The target is a Fic family protein from the Rhizobium/Agrobacterium group.

Target sequence: MMADVYRSWYRPLRHEGLFHWHSMLMAGNRYIETVGAYRTHEDAMQIVSGRLDKPTIHFEAPPSRQVTDEMETFIAWFNQSGPNGQTSLQALTRAAVGHLYFESIHPFEDGNGRIGRALAEKSRRKT

Starting nanobody, numbered sequentially along the chain: QVQLQESGGGLVQPGGSLRLSCAASGTTSPALLMGWYRQAPGKERELVASIVLGGGAIYAESVEGRFTISRDNVKNTLYLQMNSLKPEDTAMYYCRDMLRLSWGQGTQVTVSS

A model of the two together, with the target as the first chain:
């Protein structure tokens, strides 16, 4: 996955690129239903901490039916903020904000943390 | 949780100017990333401009040089200064807290001769 991130850092982000990364990351994983595509399950995805019987909910990701639209808006922002966009952010700012933005959508059934870190690396590459 | 209220839309002639405002409430911390989107009749909603907490701004090519996004972090308010308006800028304009995934209800901008 990281070698593919390095080879692709000049190219615009696309849904298909994210699906490819997810397929590579999840190869052979038998515990998730949806590989190489965004999550489809109906259960709420909540970011929680604290006790198992009294969890603190930090954030709730959007319902699966909204993920594609949320990812469209994220991808547009990501590409416009890059070095080839009309105006661009500094690489470290883009990496940090992009990572948090991706995690707020939480588009995959699993592997969001590792894909989010790959996106941050894509944002930071200049060489 | 976060509530966003846009204002400042209206009817304006081509070449005119408007300033949109978006007041955020329901939180004490400033948003890390805020943006303006627009939706013209029969079209998809599109990103017009976004701004990070530190002030870095990004614009769609169609508005570059004409629109300026800014924010007041003390007032928790986002702005869009729109100059040299064209009929193609006619749309409902929406404020967004992009990381909290919150939308405002929109303010209409109509540019007509």
């Amino acid at each position: 996955m990281m070698a593919d991130v390095y080879r692709s850092w000049y190219r615009p982000l696309r849904h298909e690129g994210l699906f490819h990364w997810h397929s590579m990351l999840m190869a052979g994983n038998r515990y998730i239903e949806t590989v190489g595509a965004y999550r489809t399950h109906e259960d709420a995805m909540q970011i929680v901490s604290g006790r198992l019987d009294k969890p603190t909910i930090h954030f709730e990701a959007p319902p699966s039916r909204q993920v594609t639209d949320e990812m469209e808006t994220f991808i547009a922002w990501f590409n416009q903020s890059g070095p080839n966009g009309q105006t661009s952010l500094q690489a470290l700012t883009r990496a940090a904000v992009g990572h948090l933005y991706f995690e707020s959508i939480h588009p995959f059934e699993d592997g969001n943390g590792r894909i989010g870190r790959a996106l941050a690396e894509k944002s930071r590459r200049k060489t | 949780q976060v509530q966003l209220q846009e204002s400042g839309g209206g009817l304006v002639q081509p070449g005119g100017s408007l300033r949109l405002s978006c007041a955020a409430s329901g939180t004490t911390s400033p948003a890390l990333l805020m943006g303006w989107y627009r939706q013209a009749p029969g079209k998809e909603r599109e990103l017009v401009a976004s701004i990070v907490l530190g002030g870095g701004a990004i614009y769609a090519e169609s508005v570059e040089g004409r629109f300026t996004i800014s924010r007041d972090n003390v007032k928790n308010t986002l702005y869009l200064q729109m100059n040299s308006l064209k009929p193609e800028d006619t749309a409902m304009y929406y404020c967004r807290d992009m990381l909290r995934l919150s939308w405002g209800q929109g303010t209409q901008v109509t540019v007509s001769s």

All structures and effects described here come from comparing computed models of the interface, and none is measured.

The first candidate carries Leu33Arg in CDR1 and Met98Val in CDR3, and modeling suggests that it binds more loosely than the starting design, the initial incumbent. Both original side chains lie against target Trp77 and Tyr101, and Leu33 also reaches target Val97. The candidate has no reliable placement. A charge on this hydrophobic patch and a shorter neighbor could each be costly, but their effects cannot be separated.

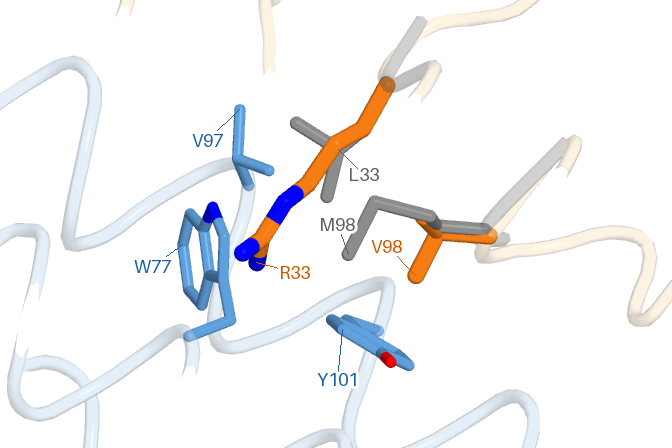
Leu33Arg and Met98Val overlaid on the earlier pose near target Trp77, Val97 and Tyr101, with old side chains gray, new ones orange and target residues blue. Dashes in these pictures mark polar contacts in a single prediction; only those that persist from model to model count as bonds in the text.

Arg96Gln and Leu99Asn modify CDR3, and predicted affinity falls. In the incumbent, Arg96 forms a salt bridge with target Glu70, while Leu99 rests on target Leu100 and Tyr101 and makes a backbone hydrogen bond to target Ser104. The new pose is uncertain, though the amides would remove both a charge pair and a nonpolar surface.

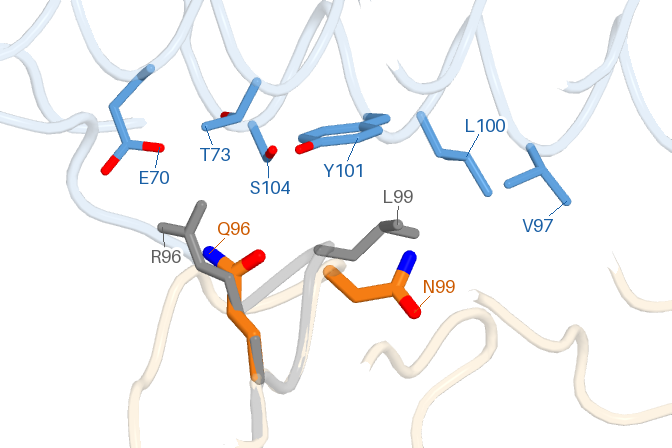
Arg96Gln and Leu99Asn overlaid on the earlier pose near target Glu70, Leu100, Tyr101 and Ser104.

Evaluating Leu99Phe alone suggests poorer binding. Phenylalanine keeps the position hydrophobic, yet no dependable pose emerges. Its rigid ring may not fit where leucine meets target Leu100 and Tyr101.

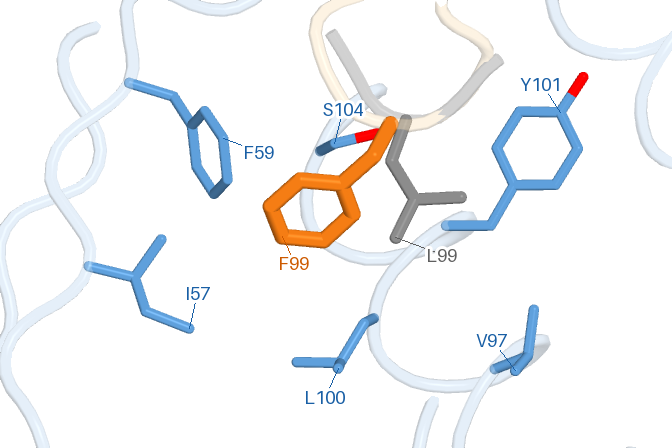
Leu99Phe with target Phe59, Leu100, Tyr101 and Ser104.

The modeled complex suggests that Leu32Ala leaves binding about the same, and the swap is not kept. This CDR1 leucine touches target Val97, whereas the alanine meets target Tyr101 in a different pose. The larger side chain appears dispensable, although the change of pose weakens that inference.

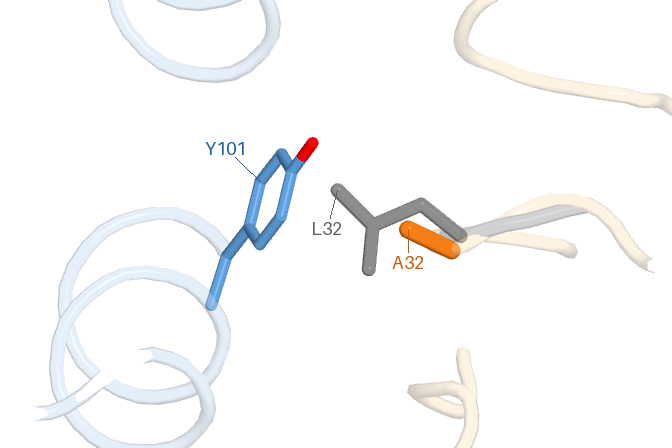
Leu32Ala beside target Tyr101, with the earlier binder overlaid on the new pose.

With Ile58Phe in CDR2 and Leu101Met in CDR3, expected affinity drops. The incumbent's Ile58 sits among target Trp77, Gln80, Ser81 and Leu89, and its Leu101 covers target Pro62 and Ile105. The candidate cannot be positioned with confidence. Crowding by the ring at 58 is plausible, but the methionine may also contribute.

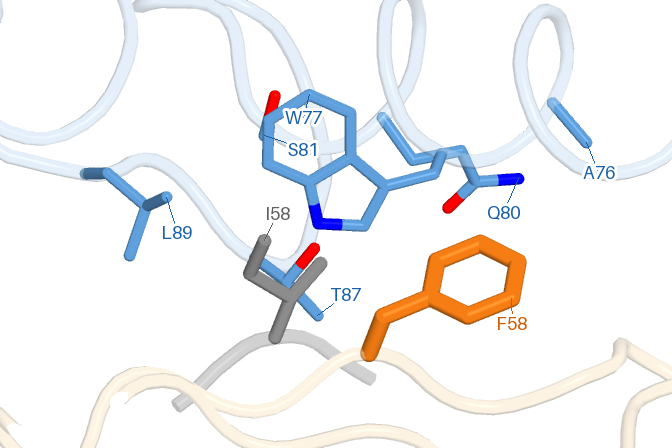
Ile58Phe with target Trp77, Gln80, Ser81 and Leu89.

Assessing Ala57Gln with Arg96Ser points to weaker predicted binding. Binder Ala57, in CDR2, only grazes target Thr87 and Leu89, while Arg96 supplies the salt bridge to target Glu70. Serine cannot replace that charge, a possible cause that the paired swap and an unresolved pose leave unconfirmed.

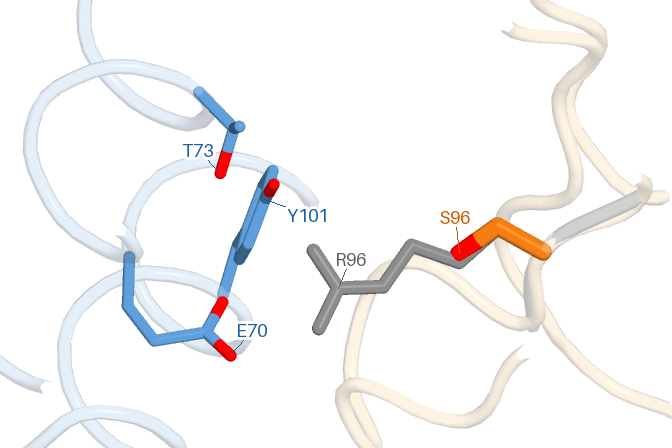
Arg96Ser overlaid on the earlier pose near target Glu70, Thr73 and Tyr101.

Modeling indicates that Leu99Tyr loosens binding relative to the incumbent. Leucine's contacts with target Leu100, Tyr101 and Ser104 give way to an ill-defined complex. The result echoes phenylalanine and suggests that this site accommodates an aromatic ring poorly, with or without a hydroxyl.

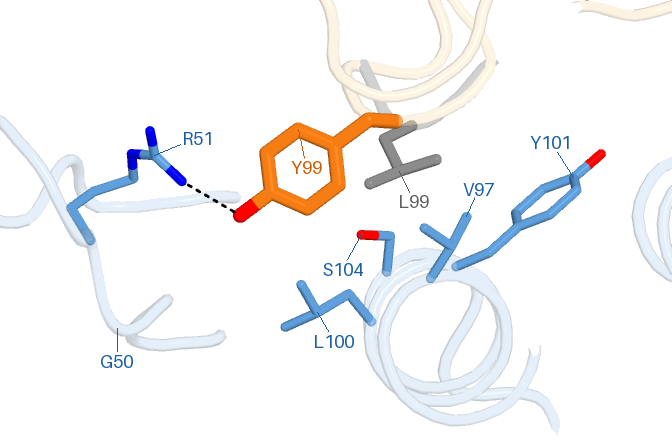
Leu99Tyr with target Val97, Leu100, Tyr101 and Ser104.

The binder next takes Leu33Asn alone, and its computed affinity falls. Asparagine is close to leucine in size, but its amide is costly to bury without hydrogen-bond partners. Although no trustworthy pose is available, the result implies that target Trp77, Val97 and Tyr101 prefer a nonpolar neighbor here.

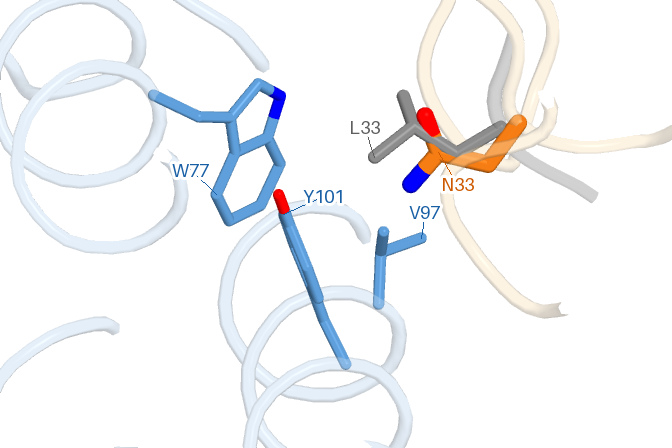
Leu33Asn overlaid on the earlier pose near target Trp77, Val97 and Tyr101.

Evaluating Leu101Phe suggests better binding, and this candidate becomes the incumbent. The ring keeps leucine's contacts with target Pro62 and Ile105 and adds target Glu70 and Ser104, probably filling the space between loop and helices more fully. Elsewhere, binder Leu32 gains target Leu100. The predicted gain comes despite the loss of binder Val52's contact with target Thr93 and of backbone hydrogen bonds from binder Tyr59 and Leu99 to target Thr87 and Ser104, respectively.

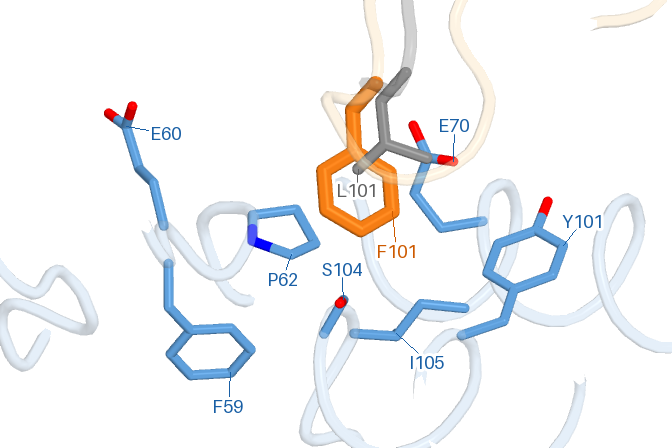
Leu101Phe with target Pro62, Glu70, Ser104 and Ile105.

The model suggests that Val52Ile with Leu99Val loosens binding greatly. In the incumbent, Val52 of CDR2 leans on target Leu89 and Val97, and Leu99 on target Leu100 and Tyr101. The candidate finds no convincing pose. Both swaps preserve hydrophobicity, so shape is the likelier problem, whether added bulk at 52 or shorter reach at 99.

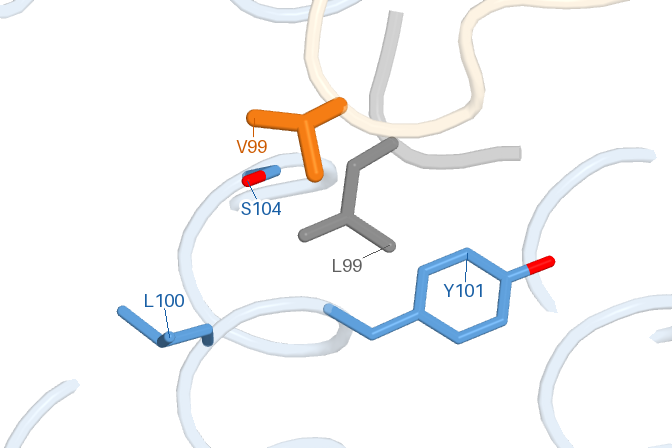
Leu99Val with target Leu100, Tyr101 and Ser104.

Arg96Thr and Leu99Arg move an arginine along CDR3, and predicted affinity declines. Position 96 gives up its salt bridge to target Glu70 and its hydrogen bond to target Thr73, retaining no stable contact. In an altered pose, binder Arg99 pairs with Glu70 and touches target Tyr101, but lacks leucine's contact with target Leu100. A relocated salt bridge apparently does not make up for the original arrangement.

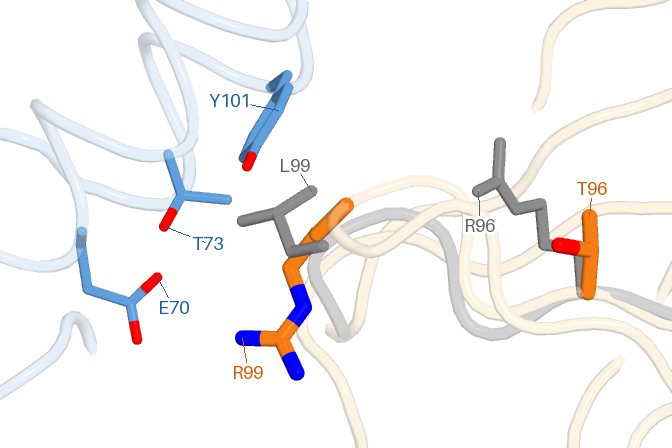
Arg96Thr and Leu99Arg near target Glu70, Thr73 and Tyr101, with the earlier binder overlaid on the new pose.

Calculations on Leu33Tyr with Gly56Leu suggest much poorer binding. Binder Leu33 normally nestles against target Trp77, Val97 and Tyr101, while Gly56 in CDR2 just brushes target Ser88. Tyrosine may overfill the patch, or leucine may restrict a loop that relies on glycine's flexibility. Without a reliable pose, both remain conjecture.

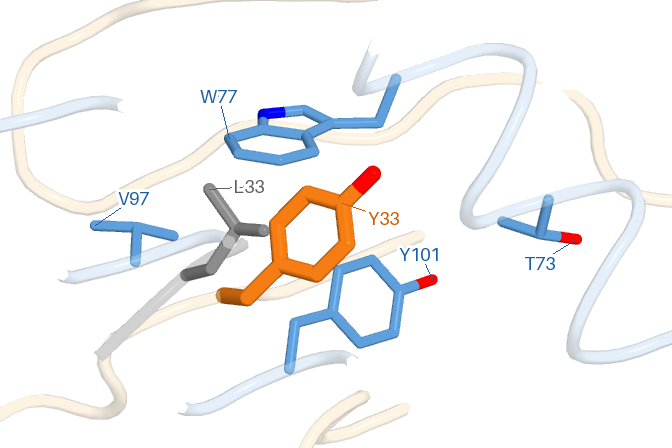
Leu33Tyr with target Thr73, Trp77, Val97 and Tyr101.

The modeled complex suggests that Ile58Ser with Leu99Met tightens binding, and both swaps pass into the incumbent. Serine stays against target Gln80 and Ser81 but no longer reaches target Trp77 or Leu89. Methionine retains target Leu100 and Tyr101. Binder Tyr59 gains contact with target Thr87, while binder Leu32 loses target Leu100. These contacts do not readily explain the gain. A smaller residue at 58 or a flexible, unbranched one at 99 may let the surfaces settle together, but neither is tested alone.

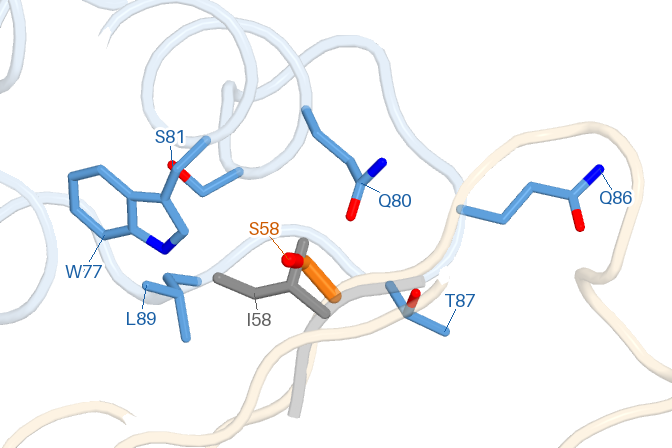
Ile58Ser with target Trp77, Gln80, Ser81 and Leu89.

Ser58Ala and Arg100Lys then modify the binder, and its expected affinity rises, so both are carried forward. Alanine meets target Gln80 and Ser81 as serine does, and neither residue at CDR3 position 100 engages the target consistently. Binder framework residue Leu47 trades target Gln80 for Thr73. Shedding a partly buried hydroxyl could help, although an indirect effect of the lysine cannot be excluded.

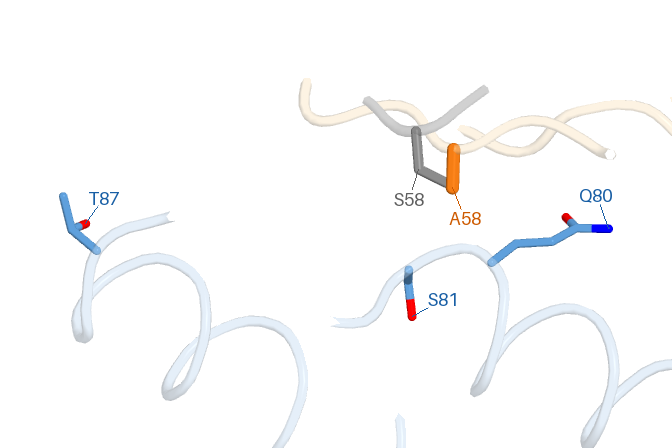
Ser58Ala with target Gln80, Ser81 and Thr87.

Evaluating Ala58Gly suggests poorer binding. Alanine's methyl group presses against target Gln80 and Ser81, whereas glycine only skims target Gln80 and Thr87. This single swap indicates that the methyl is useful, probably for packing and perhaps for steadying the backbone.

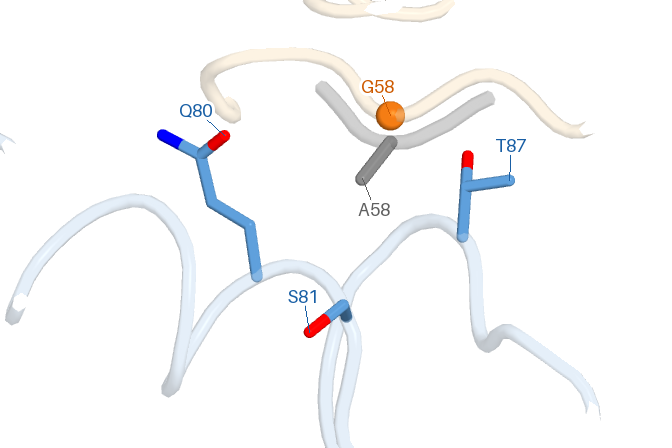
Ala58Gly with target Gln80, Ser81 and Thr87.

Modeling indicates that Met98Val with Phe101Tyr loosens binding sharply. The incumbent's Met98 spans target Trp77 and Tyr101, and its Phe101 fits among target Pro62, Glu70, Ser104 and Ile105. No credible pose results. Valine may be too short to span the aromatic pair, and the added hydroxyl may be hard to bury, but the loss cannot be assigned to either.

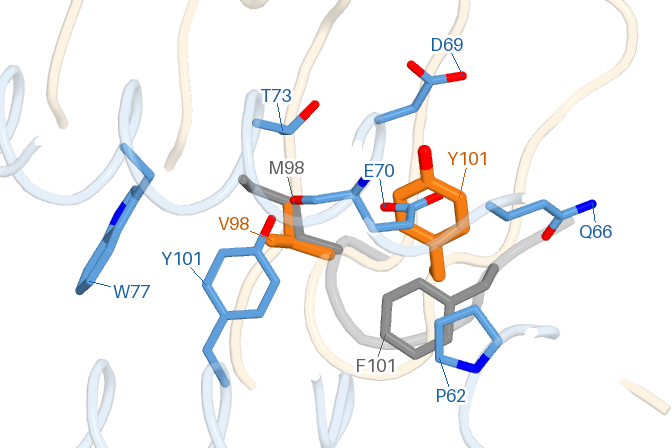
Met98Val and Phe101Tyr overlaid on the earlier pose near target Pro62, Glu70, Trp77 and Tyr101.

With Leu33Ile and the CDR2 swap Tyr59Leu, predicted affinity holds roughly steady, and the incumbent stays. Isoleucine keeps target Trp77 and Val97 but loses target Tyr101. Where binder Tyr59 scarcely reaches target Gln80, leucine lies against target Gln86 and shares a backbone-to-backbone hydrogen bond with it. Binder Leu32 and Leu47 also pick up target Leu100 and Gln80, respectively. The swaps may each be neutral or may offset one another.

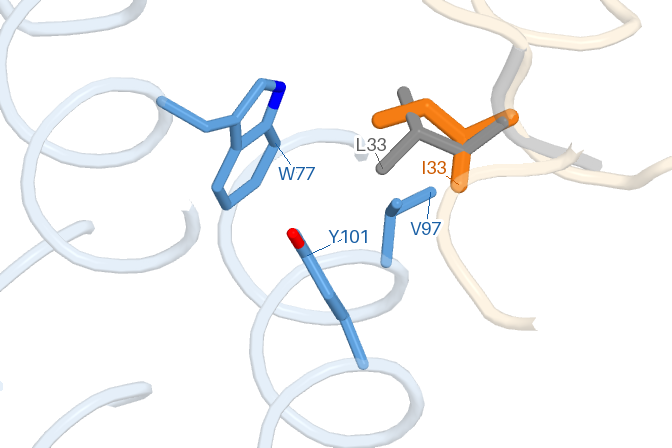
Leu33Ile with target Trp77, Val97 and Tyr101.

Calculations on Met98Thr with Phe101Arg suggest far poorer binding. Threonine holds target Tyr101 but loses target Trp77. Arginine keeps target Pro62 and Glu70 and hydrogen-bonds to the backbone of target Glu60, yet gives up target Ser104 and Ile105. Binder Leu47 shifts from target Thr73 back to Gln80. The new polar contact seems a poor exchange for nonpolar packing at the two positions.

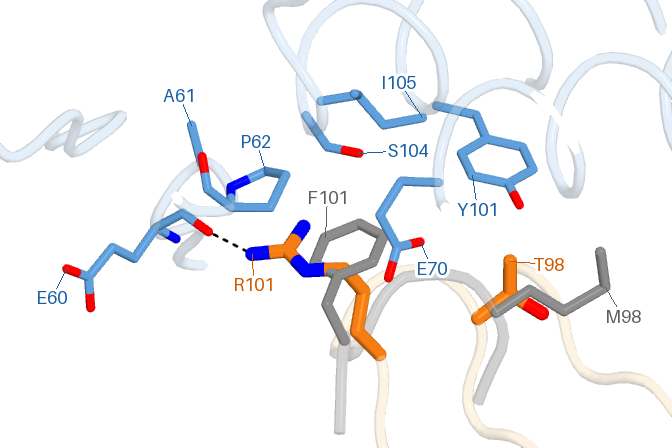
Met98Thr and Phe101Arg with target Glu60, Pro62, Glu70, Tyr101 and Ile105.

The modeled complex suggests that Leu33Phe with Ala58Gln loosens binding greatly. Phenylalanine touches target Trp77 and Tyr101 but loses target Val97, and binder Met98 loses its own contact with Trp77. Glutamine reaches only the partners alanine already has, target Gln80 and Ser81. Extra bulk at either site may disturb the packing around the tryptophan.

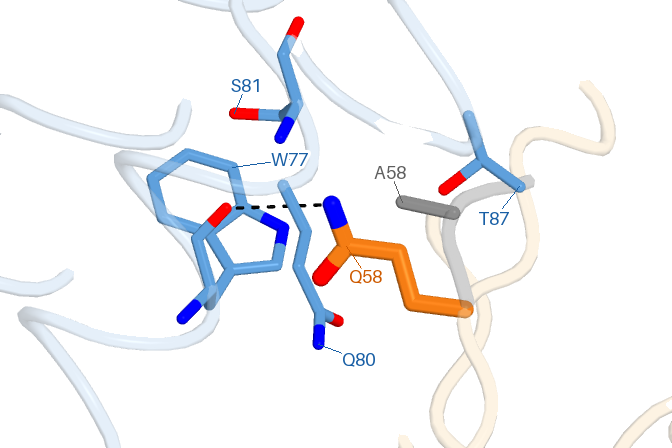
Ala58Gln with target Trp77, Gln80, Ser81 and Thr87.

The best design overall carries Ile58Ala, Leu99Met, Arg100Lys and Leu101Phe. It is predicted to bind far better than the starting nanobody, and its interface is modeled with confidence.

Final sequence: QVQLQESGGGLVQPGGSLRLSCAASGTTSPALLMGWYRQAPGKERELVASIVLGGGAAYAESVEGRFTISRDNVKNTLYLQMNSLKPEDTAMYYCRDMMKFSWGQGTQVTVSS

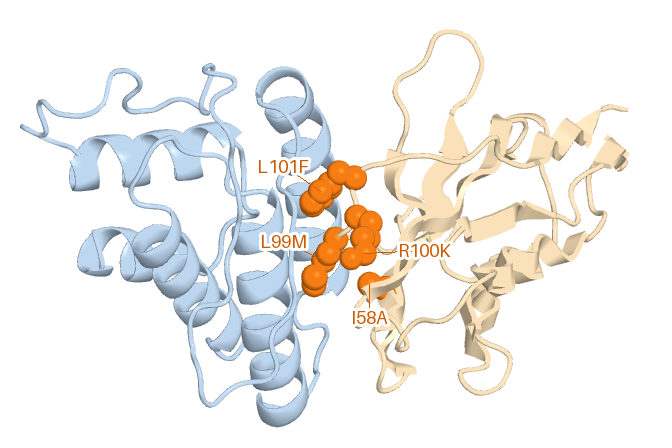
The whole final complex, with the target pale blue, the binder pale orange and side chains that differ from the start as orange spheres.

The predictions favor a binder that covers the helical surface around target Trp77, Val97 and Tyr101 with closely fitting nonpolar side chains. That means leucine, or possibly isoleucine, at binder position 33 and methionine at 98, accompanied by a hydrogen bond from binder Ser50 to target Trp77. Methionine at binder position 99 extends the cover to target Phe59, Leu100 and Ser104. Phenylalanine at 101, the only gain traced to a single swap, suits the site by target Pro62 and Ile105. Alanine is favored at binder position 58, facing target Gln80 and Ser81, as is arginine at 96, paired with target Glu70, though that arginine is only ever replaced alongside another swap.

On the binder, single swaps argue against aromatic rings at 99, asparagine at 33 and glycine at 58. Paired swaps argue less directly against charge or rings at 33, bulk at 58, short branched residues at 98, short or polar ones at 99, and tyrosine or arginine at 101. In these models, a new polar contact does not rescue a candidate that gives up much of its nonpolar fit.